Fitting a nanobody to a bacterial nucleotidyltransferase domain

A surface that mixes acidic, basic and oily side chains poses an awkward chemical problem. A binder has to cover the oily ones without stranding the charged ones, which are costly to pull out of water. This site on a bacterial nucleotidyltransferase domain-containing protein is such a surface, and the binder is a nanobody. Every complex here is a computer model, and every binding outcome is a prediction drawn from those models.

The target: MRREPVALEAISPELLNEVRDTIVKHIAPDRIILFGSATRREEVAPHDIDLYIVKSGLADRREAERRIEQLFEGRLFALDILVSTPEQVDRSLKAGNSFLAQEVLGKGRILYERTEQPI

The starting nanobody: QVQLQESGGGLVQAGGSLRLSCAASGSISRIYFMGWYRQAPGKEREFVAGISFRGSTDYADSVKGRFTISRDNAKNTVYLQMNSLKPEDTAVYYCAVSEDFGDPPYYRNGGEIDYWGQGTQVTVSS

Predicted structure:
Amino acid sequence: MRREPVALEAISPELLNEVRDTIVKHIAPDRIILFGSATRREEVAPHDIDLYIVKSGLADRREAERRIEQLFEGRLFALDILVSTPEQVDRSLKAGNSFLAQEVLGKGRILYERTEQPI
Amino acid sequence: QVQLQESGGGLVQAGGSLRLSCAASGSISRIYFMGWYRQAPGKEREFVAGISFRGSTDYADSVKGRFTISRDNAKNTVYLQMNSLKPEDTAVYYCAVSEDFGDPPYYRNGGEIDYWGQGTQVTVSS
């Protein structure tokens, strides 16, 4: 995470779309979920993008997080990335991760989801 | 990587108090859970207390009302205030950090811990 900057600005739909598209292009995730303050209607002006990314086939989710952060090096907005495989999501839910269940999966906003296609 | 520096253990008489500290260094933006586990001789490591980045806490039943966990996010440091210590509290206490999102019950129930401290001995004499 780079400490930037000149000023933190409110998160725009255009910025969210750009971030989503960049991650999809370079990472090919299964899902991208926005959570945290950027999803709420409260008086707090959001200036952080918090993303939960699901991607199959990862051996090292922390390295994937660092690689994604590197795609946005030099950015003028705060970005927090957490990556999990579908198996890690399942284990986390079975272990009772109420934050994941409620704040991410329940209240979060899906920015991208790979669609199953007919054969 | 996150590195953990523990301090504050020692020998104390029953009824006494100790304060443990654990400072984490490294990637600050990814420390969502900090907590304490302990292992007595011949027993498995067990959860003692945990605190999320947002301040939500959880405690093992055996320490509720006696131990207080707190956290300084600016310093990435977790503290365990241990009051009314009993001989049964004698153990090696381990700092634990997770980069996985969750509330403390998740971590107590087997949630993923990414980093462990080296342990600090707490000995409570009768």

Residues are numbered sequentially along each chain, without an antibody numbering scheme. All substitutions are in the nanobody's binding loops, CDR1 to CDR3. Each step is compared with the best design so far, initially the starting nanobody, which has no reliable placement on the target.

Q: What does R30M + Y106R, in CDR1 and CDR3, do?

A: The predicted effect is negative. The pair removes an aromatic ring and moves a positive charge between loops, but neither version docks convincingly, so contacts cannot explain the result.

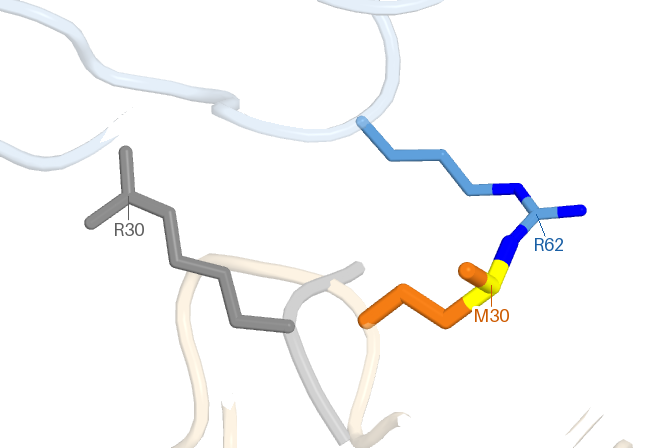
R30M near target Arg62, with the old binder laid onto the new pose; in close-ups the old side chain is gray, the new one orange and the target's residues blue. Only one of the repeated predictions is pictured each time, with dashes for its possible hydrogen bonds; some don't hold up in repeat predictions, and the text doesn't count them.

Q: What about G102S in CDR3?

A: This variant is expected to be a weaker binder. Serine allows fewer backbone shapes than glycine, though without a dependable pose that explanation is a guess.

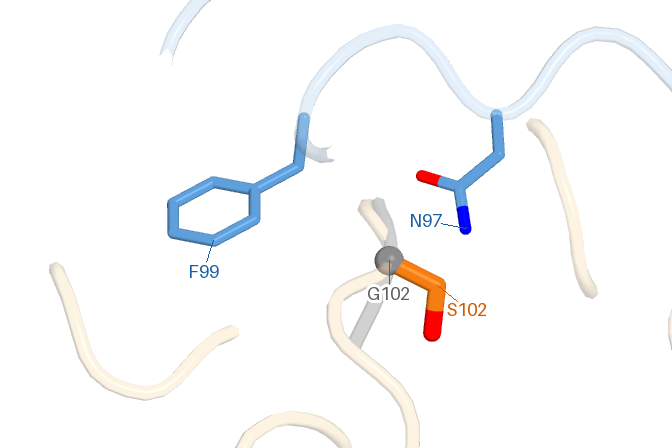
G102S with target Asn97 and Phe99.

Q: How does D100E + G111N, both in CDR3, fare?

A: The prediction is essentially unchanged. A longer acid and an added amide leave the placement unresolved, and the starting design stays.

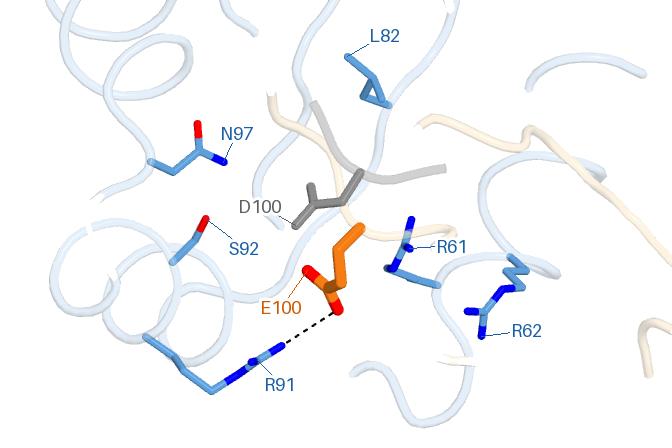
D100E with target residues including Arg61 and Arg62.

Q: What happens with F53R in CDR2?

A: The predicted effect is positive, and the substitution is kept. The nanobody now has a credible pose, with its Arg53 forming a salt bridge to Asp80 on a target strand. Phenylalanine cannot pair charges this way, so the bridge plausibly anchors the complex.

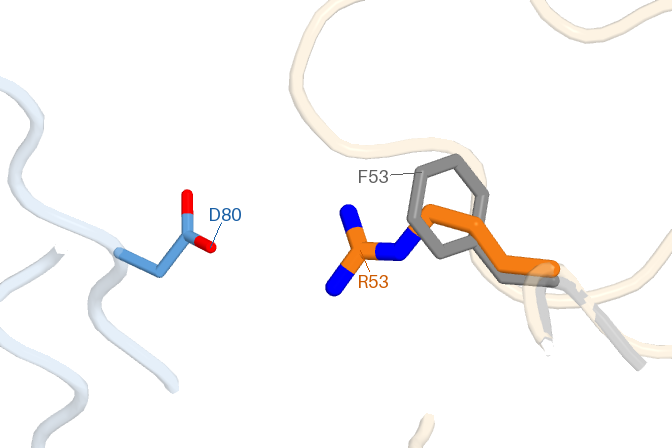
F53R with target Asp80.

Q: And D114S in CDR3?

A: A much weaker binder is expected. The nanobody's Asp114 forms a salt bridge with Arg62 on a target helix. Neutral serine cannot replace that pairing, which may be why the pose becomes uncertain.

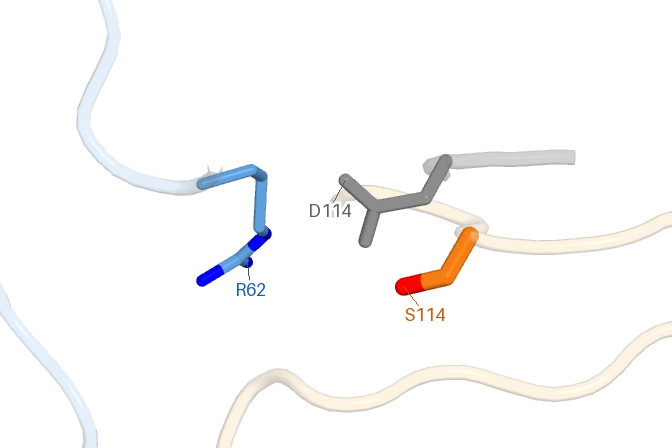
D114S with target Arg62.

Q: What does R54K do in CDR2?

A: Its predicted effect is negative. The nanobody's Arg54 lies against target Phe99, whereas lysine finds no lasting contact. The charge is the same, so in this pose arginine's flat guanidinium group probably suits the ring better.

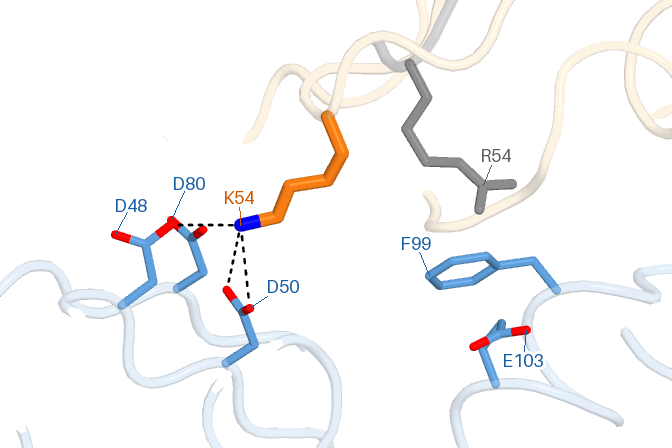
R54K with target residues including Asp50, Asp80 and Phe99.

Q: How about R30Y + E99Q, in CDR1 and CDR3?

A: The predicted effect is strongly negative, and the placement is no longer reliable. The nanobody's Arg30 forms salt bridges with target Glu65 and Glu69 and a hydrogen bond to the Ile81 backbone. Its Glu99 pairs with target Arg62, while sitting near the like charge of Glu65. Both charges go at once, so neither substitution can be singled out.

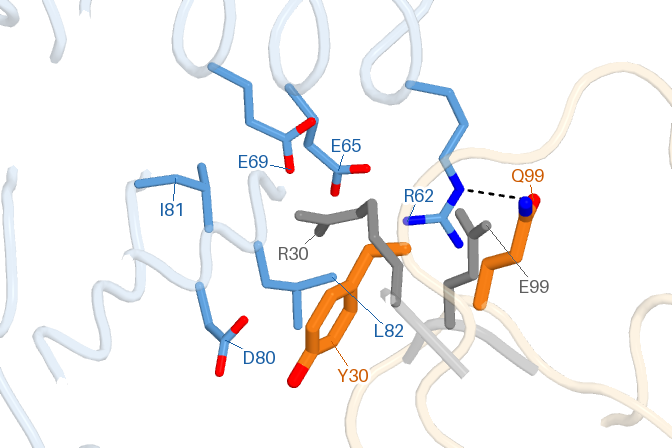
R30Y + E99Q with target residues including Arg62, Glu65, Glu69 and Ile81.

Q: What follows from Y106Q in CDR3?

A: Binding is predicted to be far weaker. The nanobody's Tyr106 rests against target Ser92, Ala95 and Asn97, around a helix end and the adjoining loop. Flexible glutamine presumably cannot supply the same broad face, and no clear pose remains.

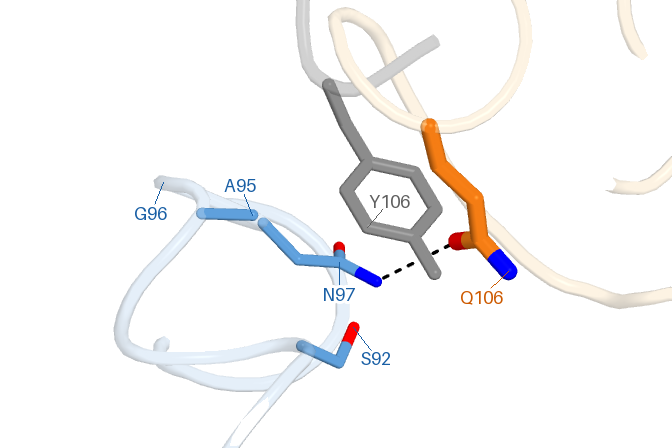
Y106Q with target Ser92, Ala95, Gly96 and Asn97.

Q: What does S29Y + D100I, in CDR1 and CDR3, bring?

A: The predicted effect is sharply negative, with the docking in doubt. The nanobody's Ser29 has no persistent contact to lose, but its Asp100 forms a salt bridge with target Arg61. Losing that bridge is a plausible cause, although the bulky new tyrosine could also interfere.

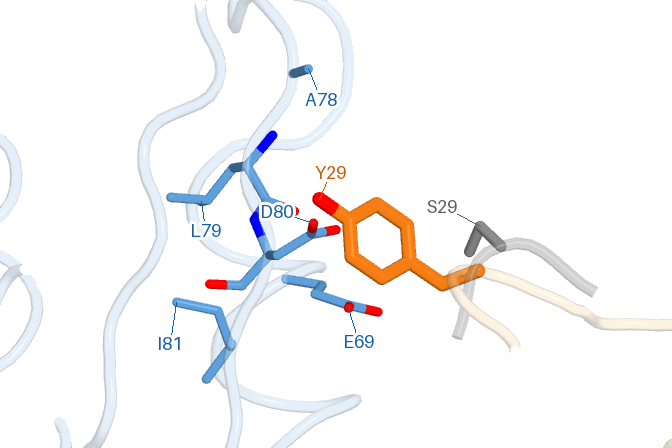
S29Y, with the variant laid onto the earlier design's pose, near target Glu69 and Ala78 through Ile81.

Q: What happens with F101V in CDR3?

A: This is expected to be a stronger binder, and Val101 carries forward. The nanobody's Phe101 touches target Phe35, Leu82 and Phe99. Valine keeps Leu82 and Phe99, trades Phe35 for Tyr52, and retains the backbone hydrogen bond to target Asn97. The compact side chain may settle more easily into this hydrophobic patch, even though the nanobody's Asp103 loses a hydrogen bond to target Ser98.

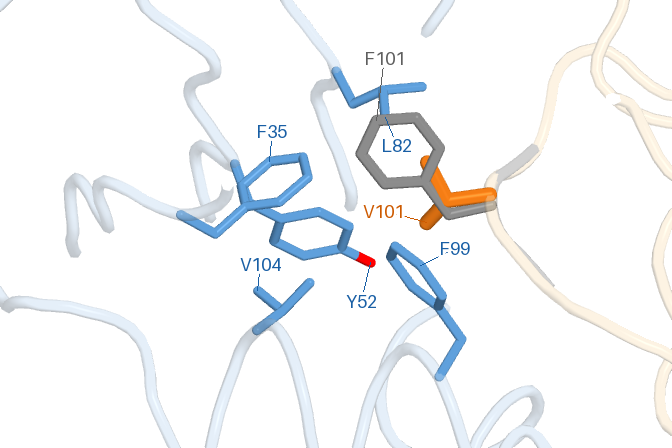
F101V with target Phe35, Tyr52, Leu82, Phe99 and Val104.

Q: How does Y106S fare in CDR3?

A: The predicted effect is heavily negative. Tyrosine's packing against target Ser92, Ala95 and Asn97 gives way to an uncertain pose. Serine keeps a hydroxyl but, like glutamine, lacks the ring, suggesting that the ring is what matters.

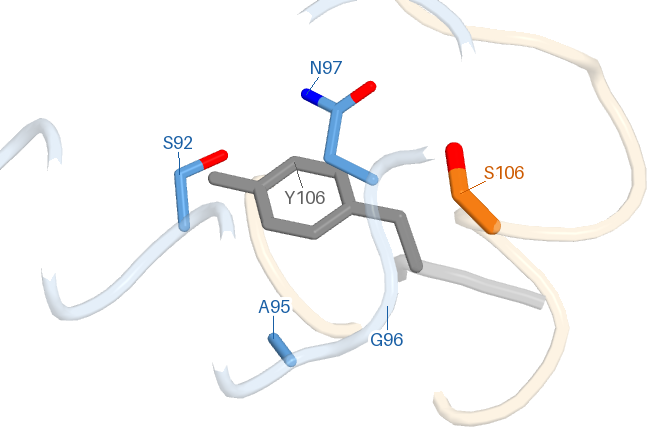
Y106S with target Ser92, Ala95, Gly96 and Asn97.

Q: What about G102S + N109Y, both in CDR3?

A: A far weaker binder is expected, with no trustworthy placement. The nanobody's Gly102 only grazes target Asn97 and Phe99, and its Asn109 brushes target Ala95. Such light contacts explain little, though crowding or an altered loop shape is possible.

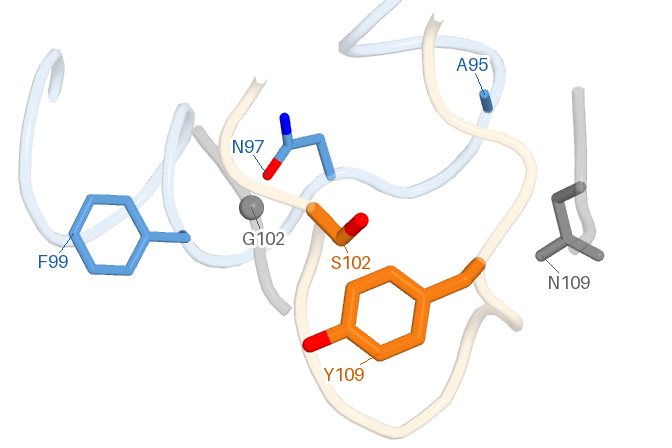
N109Y + G102S, with the variant laid onto the earlier design's pose, near target Ala95, Asn97 and Phe99.

Q: What does R30L + R54K, in CDR1 and CDR2, do?

A: The predicted effect is positive, and both are kept. The pose shifts. The nanobody's Arg30 had paired with target Glu65 while lying near the like charge of Arg62; Leu30 instead packs against target Asp80 and Leu82. Its Lys54 forms salt bridges with target Asp50 and Asp80, replacing arginine's contact with Phe99.

Elsewhere, the nanobody's Ser29 gains a hydrogen bond to target Glu65 and its Tyr32 reaches target Phe99, while its Tyr106 leaves target Ser92 and its Glu112 loses a bridge to target Arg61. R54K alone was unfavorable in an earlier design, so lysine's value probably depends on a pose that brings the acids within reach.

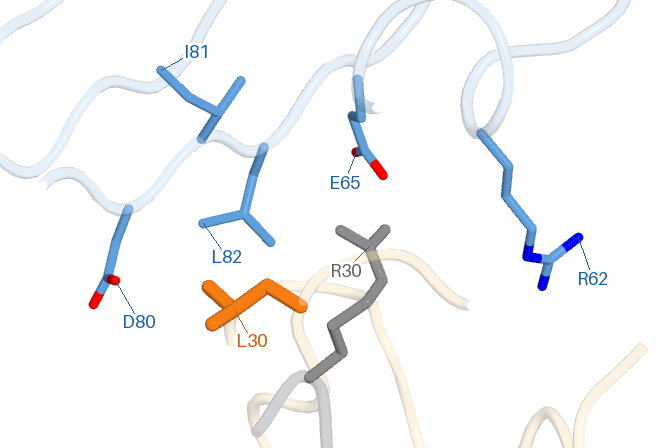
R30L with target Arg62, Glu65, Asp80, Ile81 and Leu82.

Q: And Y32W + G102V, in CDR1 and CDR3?

A: The predicted effect is severely negative, and the model cannot place the nanobody with confidence. Its Tyr32 packs against target Leu82 and Phe99, and its Gly102 skims target Asn97 and Phe99. Both replacements add bulk near the same ring, so either might overcrowd it.

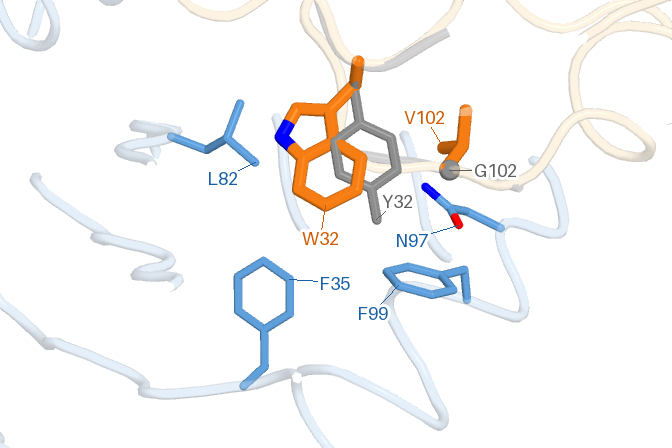
Y32W + G102V with target Phe35, Leu82, Asn97 and Phe99.

Q: What happens with S27T + E99Q, in CDR1 and CDR3?

A: A stronger binder is expected, and both carry forward. The nanobody's Thr27 packs against target Arg66, which serine only brushed. Its Gln99 still lies against target Arg62, replacing the salt bridge with side-chain and backbone hydrogen bonds, and its Ser29 gains a hydrogen bond to that arginine's backbone. The credit cannot be divided, but glutamine is evidently tolerated here, despite featuring in an earlier unfavorable pair.

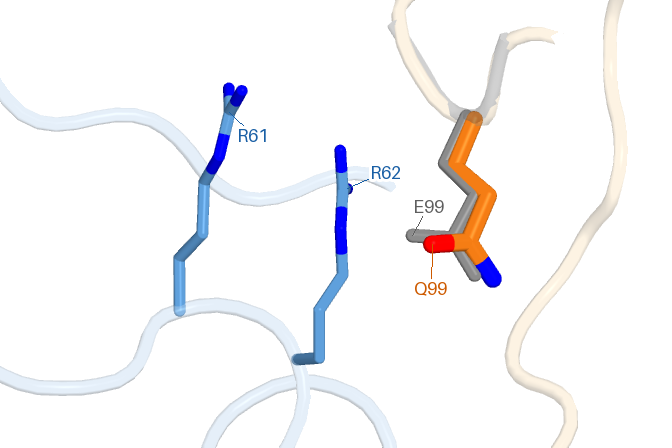
E99Q with target Arg61 and Arg62.

That design is the best overall, carrying S27T + R30L + F53R + R54K + E99Q + F101V. Its modelled interface is confident, and it is predicted to bind far better than the starting nanobody.

The final sequence: QVQLQESGGGLVQAGGSLRLSCAASGTISLIYFMGWYRQAPGKEREFVAGISRKGSTDYADSVKGRFTISRDNAKNTVYLQMNSLKPEDTAVYYCAVSQDVGDPPYYRNGGEIDYWGQGTQVTVSS

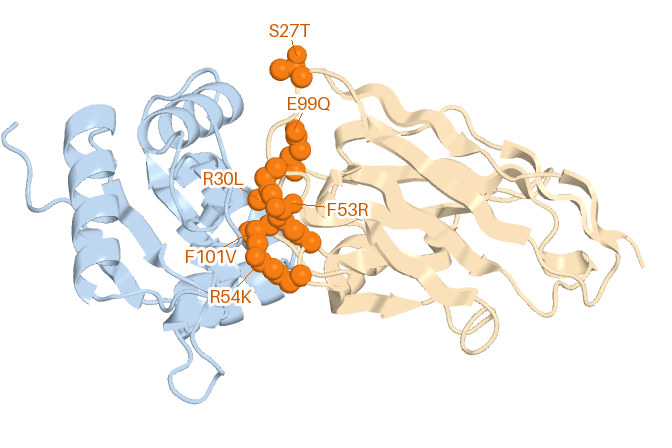
The whole final complex, with the target pale blue, the binder pale orange and side chains that differ from the start as orange spheres.

The predictions favor a compact hydrophobic center with polar partners on either side. In the final model, the nanobody's Val101 sits among target Phe35, Tyr52, Leu82, Phe99, Leu100 and Val104, with its Leu30 and Tyr32 also covering Leu82. The target's acidic strands call for positive side chains: Arg53 meets Asp80, and Lys54 meets Asp48, Asp50 and Asp80. The target's helix at Arg61 to Arg66 suits an acid at nanobody position 100, hydrogen-bonding groups at 29 and 99, and threonine at 27. The nanobody's Tyr106 supplies a ring against target Ala95, Gly96 and Asn97.

The predictions argue against replacing that ring with a smaller polar side chain, or swapping the nanobody's Asp114 for serine, even though Asp114 makes no direct contact in the final model. They also favor keeping the nanobody's Asp100 acidic and avoiding extra bulk at its Tyr32 and Gly102, though that evidence comes mostly from paired substitutions.